Editing a minibinder against mycobacterial LprC

The binder covers the face of a beta sheet on LprC, a lipoprotein from Mycobacterium, together with a neighbouring helix and nearby loops. This surface mixes aromatic and aliphatic side chains with charged ones, and the 65-residue binder meets it with four strands of its own. All structures and binding effects here, however plausible, are computed rather than measured.

The target sequence is: MTTDILAKTVGADPLDIQSTFVGAICRWQAANPAGLIDITRFWFEQGSLANERKVAEGLKYQIESRSIAGVQSIVMRPNDPNGSCGVASDAAGVVGWWVNPQAPGIDACAQAIKLMELTLSTNS

The starting binder, our first parent sequence, is: DEYIEKVTILDALKLSEDIYSFILRVEYKDKDTGERSTVVYLADFREVDGKLEKIMLIPLGSLSN

Predicted starting complex, target first:
Amino acid sequence: MTTDILAKTVGADPLDIQSTFVGAICRWQAANPAGLIDITRFWFEQGSLANERKVAEGLKYQIESRSIAGVQSIVMRPNDPNGSCGVASDAAGVVGWWVNPQAPGIDACAQAIKLMELTLSTNS
Amino acid sequence: DEYIEKVTILDALKLSEDIYSFILRVEYKDKDTGERSTVVYLADFREVDGKLEKIMLIPLGSLSN
Repeated sequence: MTTDILAKTVGADPLDIQSTFVGAICRWQAANPAGLIDITRFWFEQGSLANERKVAEGLKYQIESRSIAGVQSIVMRPNDPNGSCGVASDAAGVVGWWVNPQAPGIDACAQAIKLMELTLSTNS
Repeated sequence: DEYIEKVTILDALKLSEDIYSFILRVEYKDKDTGERSTVVYLADFREVDGKLEKIMLIPLGSLSN
């Protein structure tokens, strides 16, 4: 995933994106006119979609099963005021995207799903 | 029955004036079996009156054994 593609997906200027890499975690802070968006990707080869679902269920998040780019996935909503949304897919362990807007007005699930579509399609 | 054995702060940043965000690695151990598991969280807190109040705990991946 490049900064340019990520910026287009979330409506940000690629020059206004900060990124950090922490092991299997990639993290971006993107400035959108609606506000800051905190974006996180994880890829755990020894993880699983089942374990991800279990943890999200324990946190009592709203969970929806979905196929993304032909891959079994879940959409996770913590139902916070800004509408944060995560997606996890059963690909080489587990791959996930979280979009955590810091202000309302962003369709975070649409952005997280699009990021996952690009990830699963581009890395084929 | 699991308990937290260790918490490691992998990353910390200030998202806004009153919001702090952490990436935490939390290692759990089962009291009965001794089996260990690890969950990595994104943990957001709001500072209210000098104290951090948890807003959100997001699982970023988990590993068993």

Binder L15 rests against target D38, and binder L57 makes a backbone hydrogen bond to target Y61. Does L15S+L57T strengthen or weaken the complex? It is predicted to weaken it greatly, leaving no reliable bound arrangement. Threonine can still make backbone bonds, so the loss of leucine's bulk at position 15 is a reasonable suspect, though the edits are not tested separately.

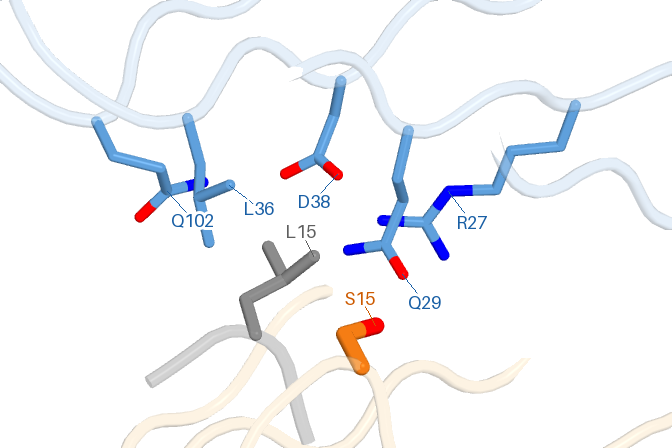
L15S near target R27, L36 and D38, with the old side chain in gray, the new one in orange and target residues in blue. In every panel, a dashed line is a polar contact in that particular model; the text counts only contacts that most of the models share.

Binder V40 touches target I25 and F44, binder L60 sits among target I25, T40, F42 and W98, and binder S64 grazes target N51. After V40I+L60V+S64Q, how well does this binder bind? About as well as before, the prediction says, and the parent sequence stays. I40 keeps both partners, V60 loses only target I25, and Q64 remains peripheral. Elsewhere, binder D11 loses its salt bridge while binder S62 gains hydrogen bonds to target E52, so small gains and losses may cancel.

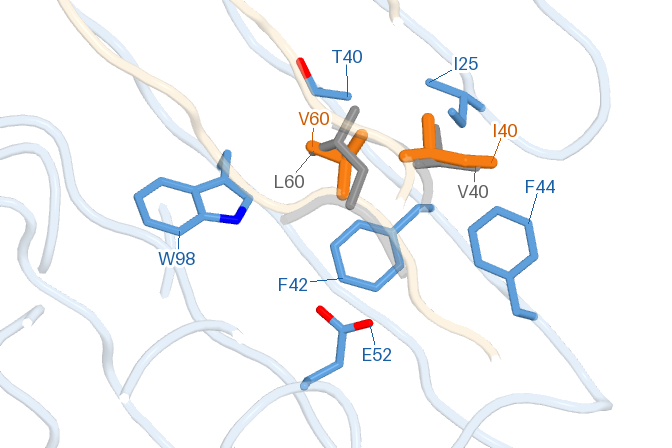
L60V and V40I beside target I25, T40, F42, F44 and W98.

Binder D11 touches target V22 and forms a salt bridge with target R27, while binder P59 lies against target V55, A56 and L59. How does D11W+P59F look for binding? Poor: predicted binding deteriorates sharply, and no convincing complex emerges. Tryptophan cannot make the salt bridge, and phenylalanine may be too large to fit against the helix.

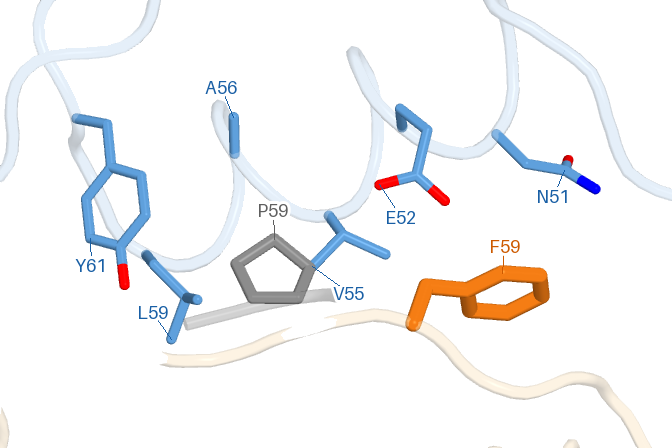
P59F beside target V55, A56 and L59.

Besides P59 at the helix, consider binder S21, hydrogen bonded to target R27, and binder L63, which touches target F44 and Q46. Does the S21R+P59T+L63K mutant bind more tightly than the parent sequence? No; computed binding is far weaker, with no dependable placement on the target. An arginine beside target R27 would plausibly be repelled, and the other edits make nonpolar contact residues more polar.

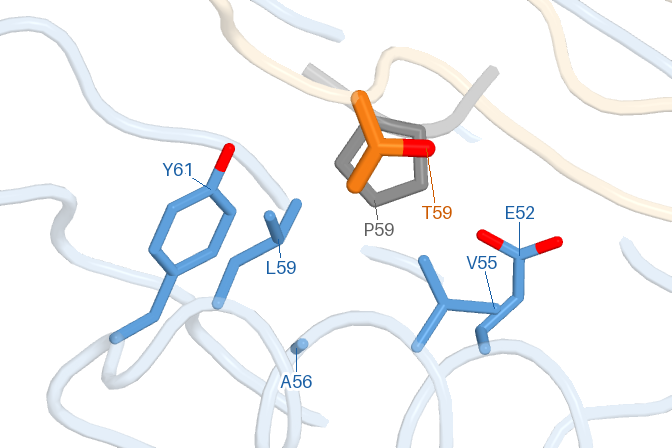
P59T with target E52, V55, L59 and Y61.

Take binder S21 and its bond to target R27 again, now with binder Y41, which only brushes target V55 and L59. With S21E+Y41M, is binding tightened or loosened? Greatly loosened, by the look of the prediction. Glutamate might seem a natural partner for arginine, but there is no trustworthy structure to show them pairing. Perhaps position 21 needs a short side chain, or the tyrosine supports the binder's own fold.

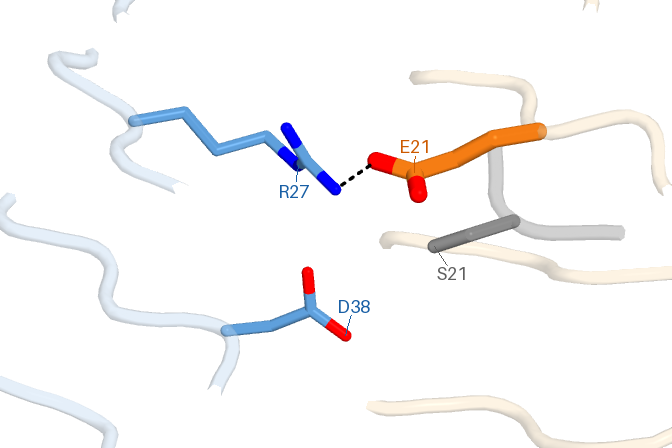
S21E near target R27 and D38.

Binder L15 contacts target D38, and binder I58 leans on target W98. Could L15Q+I58R cost the binder some of its grip? Yes, the modelled grip loosens. Yet Q15 hydrogen bonds to target D38 and touches Q102, while R58 keeps target W98 and bonds to N100. These bonds may not repay the cost of stripping water from polar groups, and contacts slip elsewhere, including that of binder M56 with target P78.

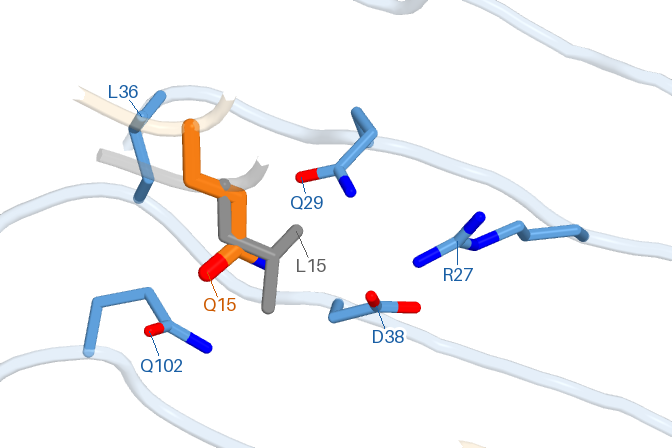
L15Q with target L36, D38 and Q102.

Binder L15 and S21 meet target D38 and R27 respectively, and binder L60 occupies the patch around target F42 and W98. Does L15N+S21A+L60H strengthen or weaken the complex? It weakens it severely in the prediction, which offers no settled arrangement. Alanine cannot make serine's side-chain hydrogen bond, and two leucines become polar, so any of the edits could be responsible.

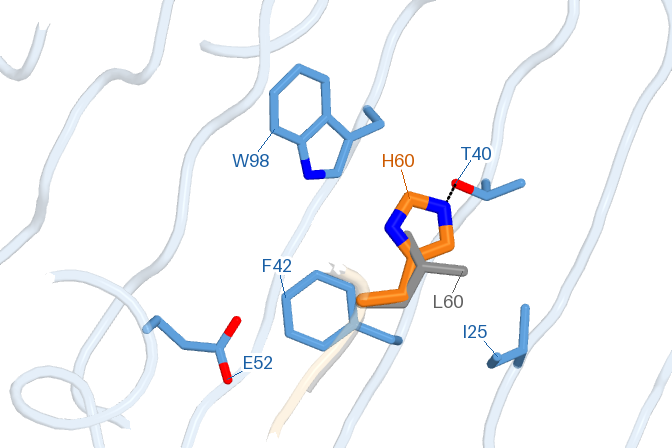
L60H among target I25, T40, F42 and W98.

Binder D11 pairs with target R27, binder L60 lies on the sheet, and binder S62 skims target N51 and E52. After D11E+L60I+S62G, how well does this binder bind? Much less well, by computation, and its position on the target becomes uncertain. Conservative edits can evidently add up to a large change. Since valine was tolerated at position 60, the longer acid or the flexible glycine may matter more than the isoleucine.

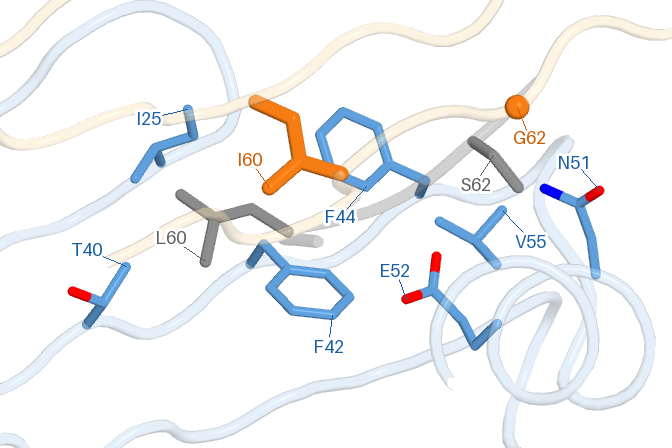
L60I and S62G near target I25, F42, N51 and E52.

On the binder's fourth strand, M56 touches target P78 and D80, and I58 touches target W98. How does M56L+I58V look for binding? Promising: predicted binding improves, and this mutant becomes the parent sequence. L56 keeps both partners and adds target N100, while V58 holds target W98 and adds P78. The more compact nonpolar pair probably lets the strand sit more snugly.

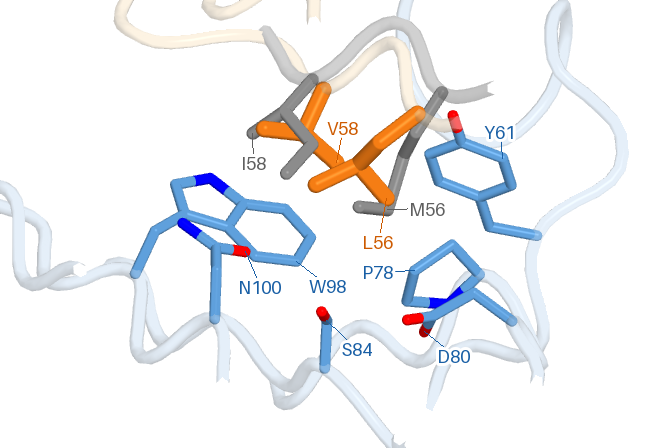
M56L and I58V with target P78, D80, W98 and N100.

Binder L15 now touches target L36 and D38. Binder Y41 makes only glancing contact with the target helix, as binder I55 does with target D80. Does L15F+Y41W+I55L bind more tightly than the parent sequence? No; binding is predicted to be far weaker. F15 meets target Q29 and D38, W41 meets target L59, and L55 has no lasting partner. Meanwhile binder I23, V39 and V58 each lose a contact, suggesting that the larger rings push neighbouring strands out of position.

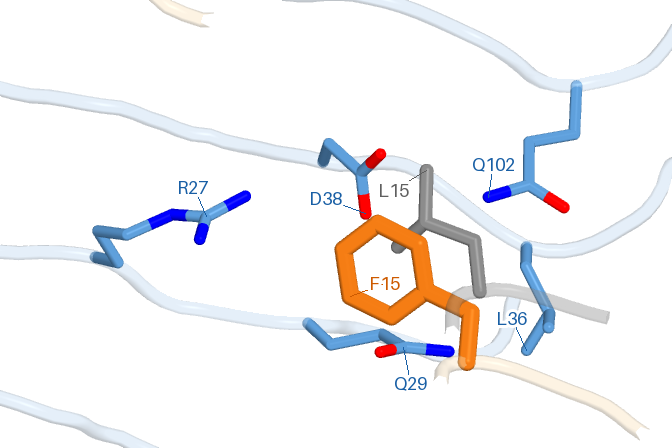
L15F beside target Q29, L36 and D38.

Binder V40 rests on target I25 and F44, binder K51 has no regular target partner, and binder S64 now hydrogen bonds to target N51. With V40F+K51E+S64K, is binding tightened or loosened? Tightened, by the look of the model, and all three edits enter the parent sequence. F40 keeps the same partners, E51 stays clear, and K64 gives up the hydrogen bond, while binder L10, S62 and L63 gain contacts. The ring may cover the nonpolar patch more fully, although its contribution is not isolated.

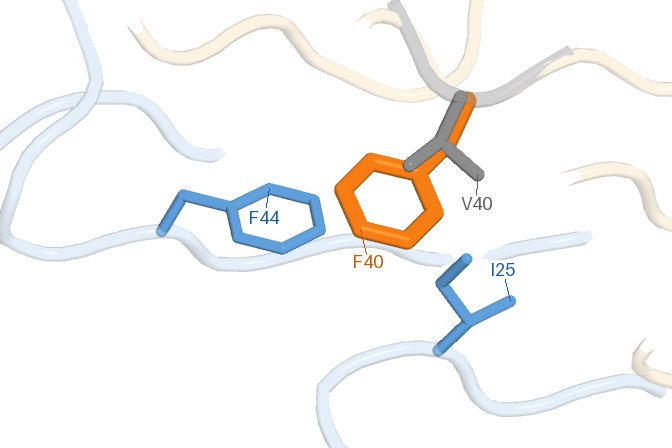
V40F with target I25 and F44.

Binder L13 lies against target R27, binder D44 sits near the similarly charged target D38, and binder L56 touches target P78, D80 and N100. Could L13Y+D44N+L56W cost the binder some of its grip? Yes, the predicted grip loosens a great deal. N44 removes the charge conflict, but Y13 trades target R27 for Q18 and Q29, and W56 retains only target N100. Poorly fitting aromatics probably outweigh any electrostatic relief.

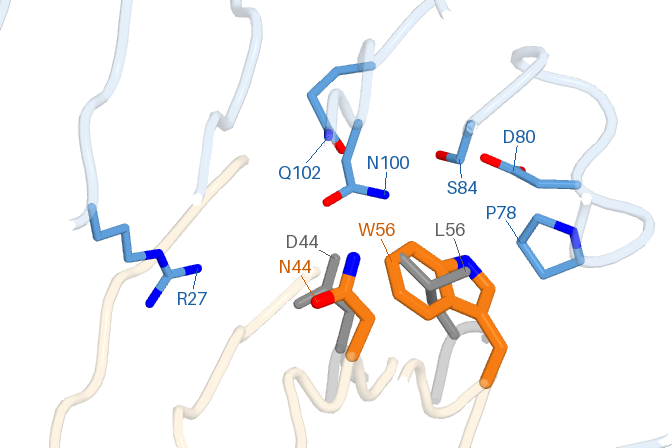
L56W and D44N near target R27, P78, D80 and N100.

Binder D11 and S21 both hold target R27, by a salt bridge and a hydrogen bond respectively. Does D11Y+S21W strengthen or weaken the complex? It is expected to weaken it greatly. Y11 lies against target T20 and V22, and W21 against target R27 and D38, but both polar links vanish and binder L15 loses its partners. Bulk appears to be a poor substitute for those links to the arginine.

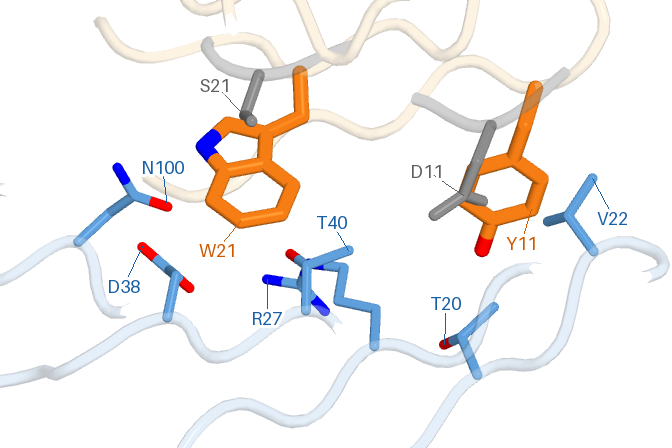
S21W and D11Y with target T20, V22, R27 and D38.

Binder V39 touches target V55 on the helix, while binder L56 reaches target P78, D80 and N100. After V39A+L56A, how well does this binder bind? Less well than before, according to the prediction. Neither alanine keeps a lasting contact, and binder V58 loses target Y61 and P78. A methyl group seems too short to bridge these gaps.

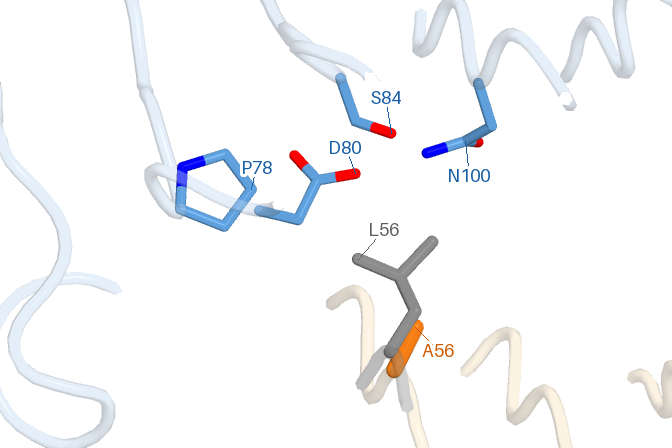
L56A near target P78, D80 and N100.

Binder L10 touches target V22, and binder L42 lies just within reach of target R27, D38, T40 and N100. How does L10F+L42K look for binding? Poor; modelled binding deteriorates. F10 keeps its partner, and K42 forms a salt bridge with target D38, but it also approaches the positive target R27. That repulsion, along with packing lost by binder I23 and V58, may outweigh the bridge.

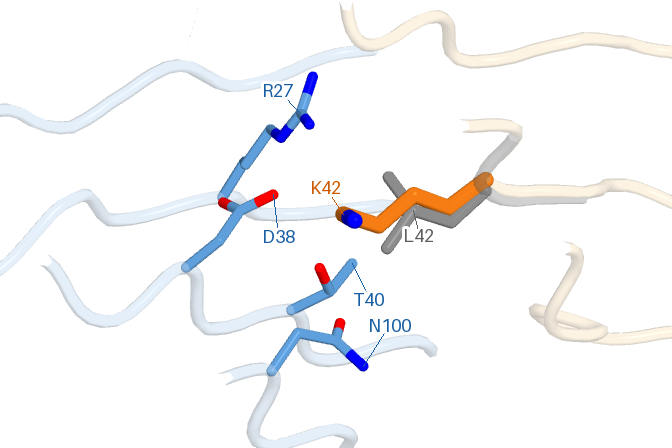
L42K among target R27, D38, T40 and N100.

Binder S62 makes a backbone hydrogen bond to target E52, and binder K64 hardly reaches target N51. Does the S62A+K64Y mutant bind more tightly than the parent sequence? Yes, it is predicted to bind more tightly, and both edits are kept. A62 touches target N51 and makes backbone bonds to both N51 and E52, while Y64 lies across target N51, K54 and V55. Together they seem to fasten the binder's tail to the helix.

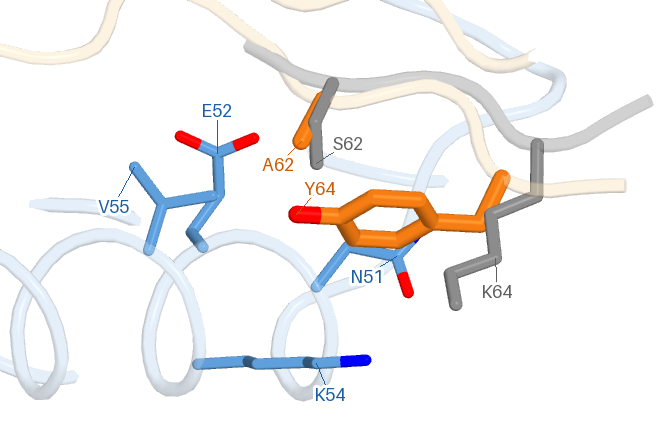
S62A and K64Y beside target N51, E52, K54 and V55.

Binder F40 covers target I25 and F44, and binder A62 bonds to target N51 and E52. With F40V+A62G, is binding tightened or loosened? Loosened, going by the prediction, so the parent sequence stands. V40 reaches only target F44, and G62 loses the backbone bonds. Glycine is capable of such bonds, so its flexibility is a plausible cause, consistent with the earlier mutant containing S62G. The smaller side chain at position 40 may also contribute.

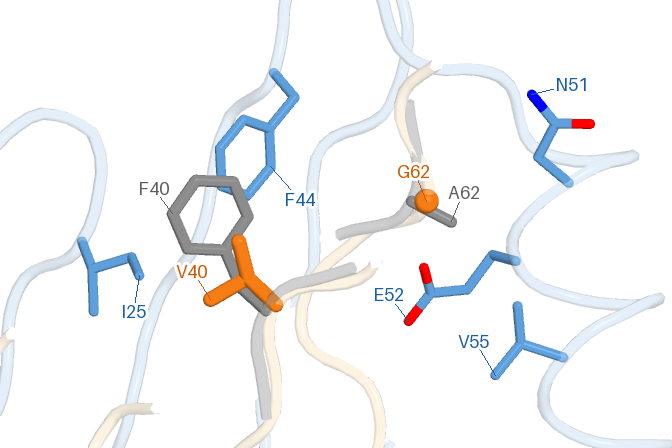
A62G and F40V with target I25, F44, N51 and E52.

The best design overall carries V40F+K51E+M56L+I58V+S62A+S64Y. Its interface is modelled with confidence, and it is predicted to bind far better than the starting binder.

Its sequence is: DEYIEKVTILDALKLSEDIYSFILRVEYKDKDTGERSTVFYLADFREVDGELEKILLVPLGALYN

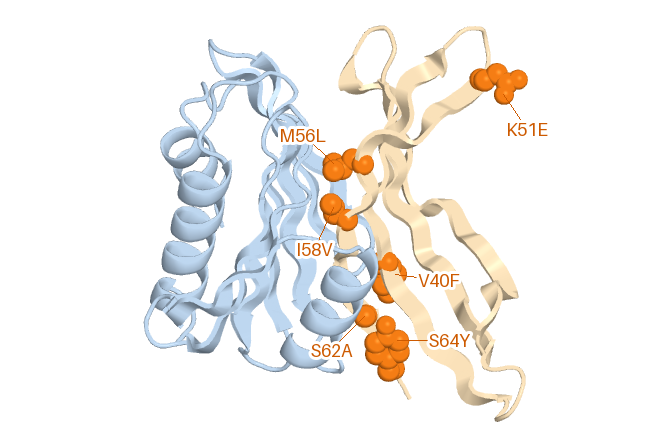
The whole final complex, with the target in pale blue, the binder in pale orange and side chains that differ from the start as orange spheres.

What, then, does this target want from a binder? The predictions favor a fourth strand that carries much of the interface on modest nonpolar side chains: binder L56 and V58 near target P78, binder P59 against the helix, and binder L60 on target F42 and W98, where valine also seems tolerable. On the neighbouring strand, they favor valine at binder position 39 and phenylalanine at 40, the latter over target I25 and F44. Along the helix, they favor alanine at binder position 62, with its backbone hydrogen bonds, and tyrosine at 64. Around target R27 and D38, they favor keeping the binder's short polar D11 and S21, with leucines at 13 and 15.

The predictions argue against large rings at binder positions 11, 13, 15, 21, 56 and 59, alanine at 39 and 56, glycine at 62, polar replacements for the contacting leucines, and positive charge beside target R27. Because the edits came in groups, each preference is an inference. The broad pattern is that a new contact tends to improve predicted binding when the surrounding packing and the links to target R27 largely survive it.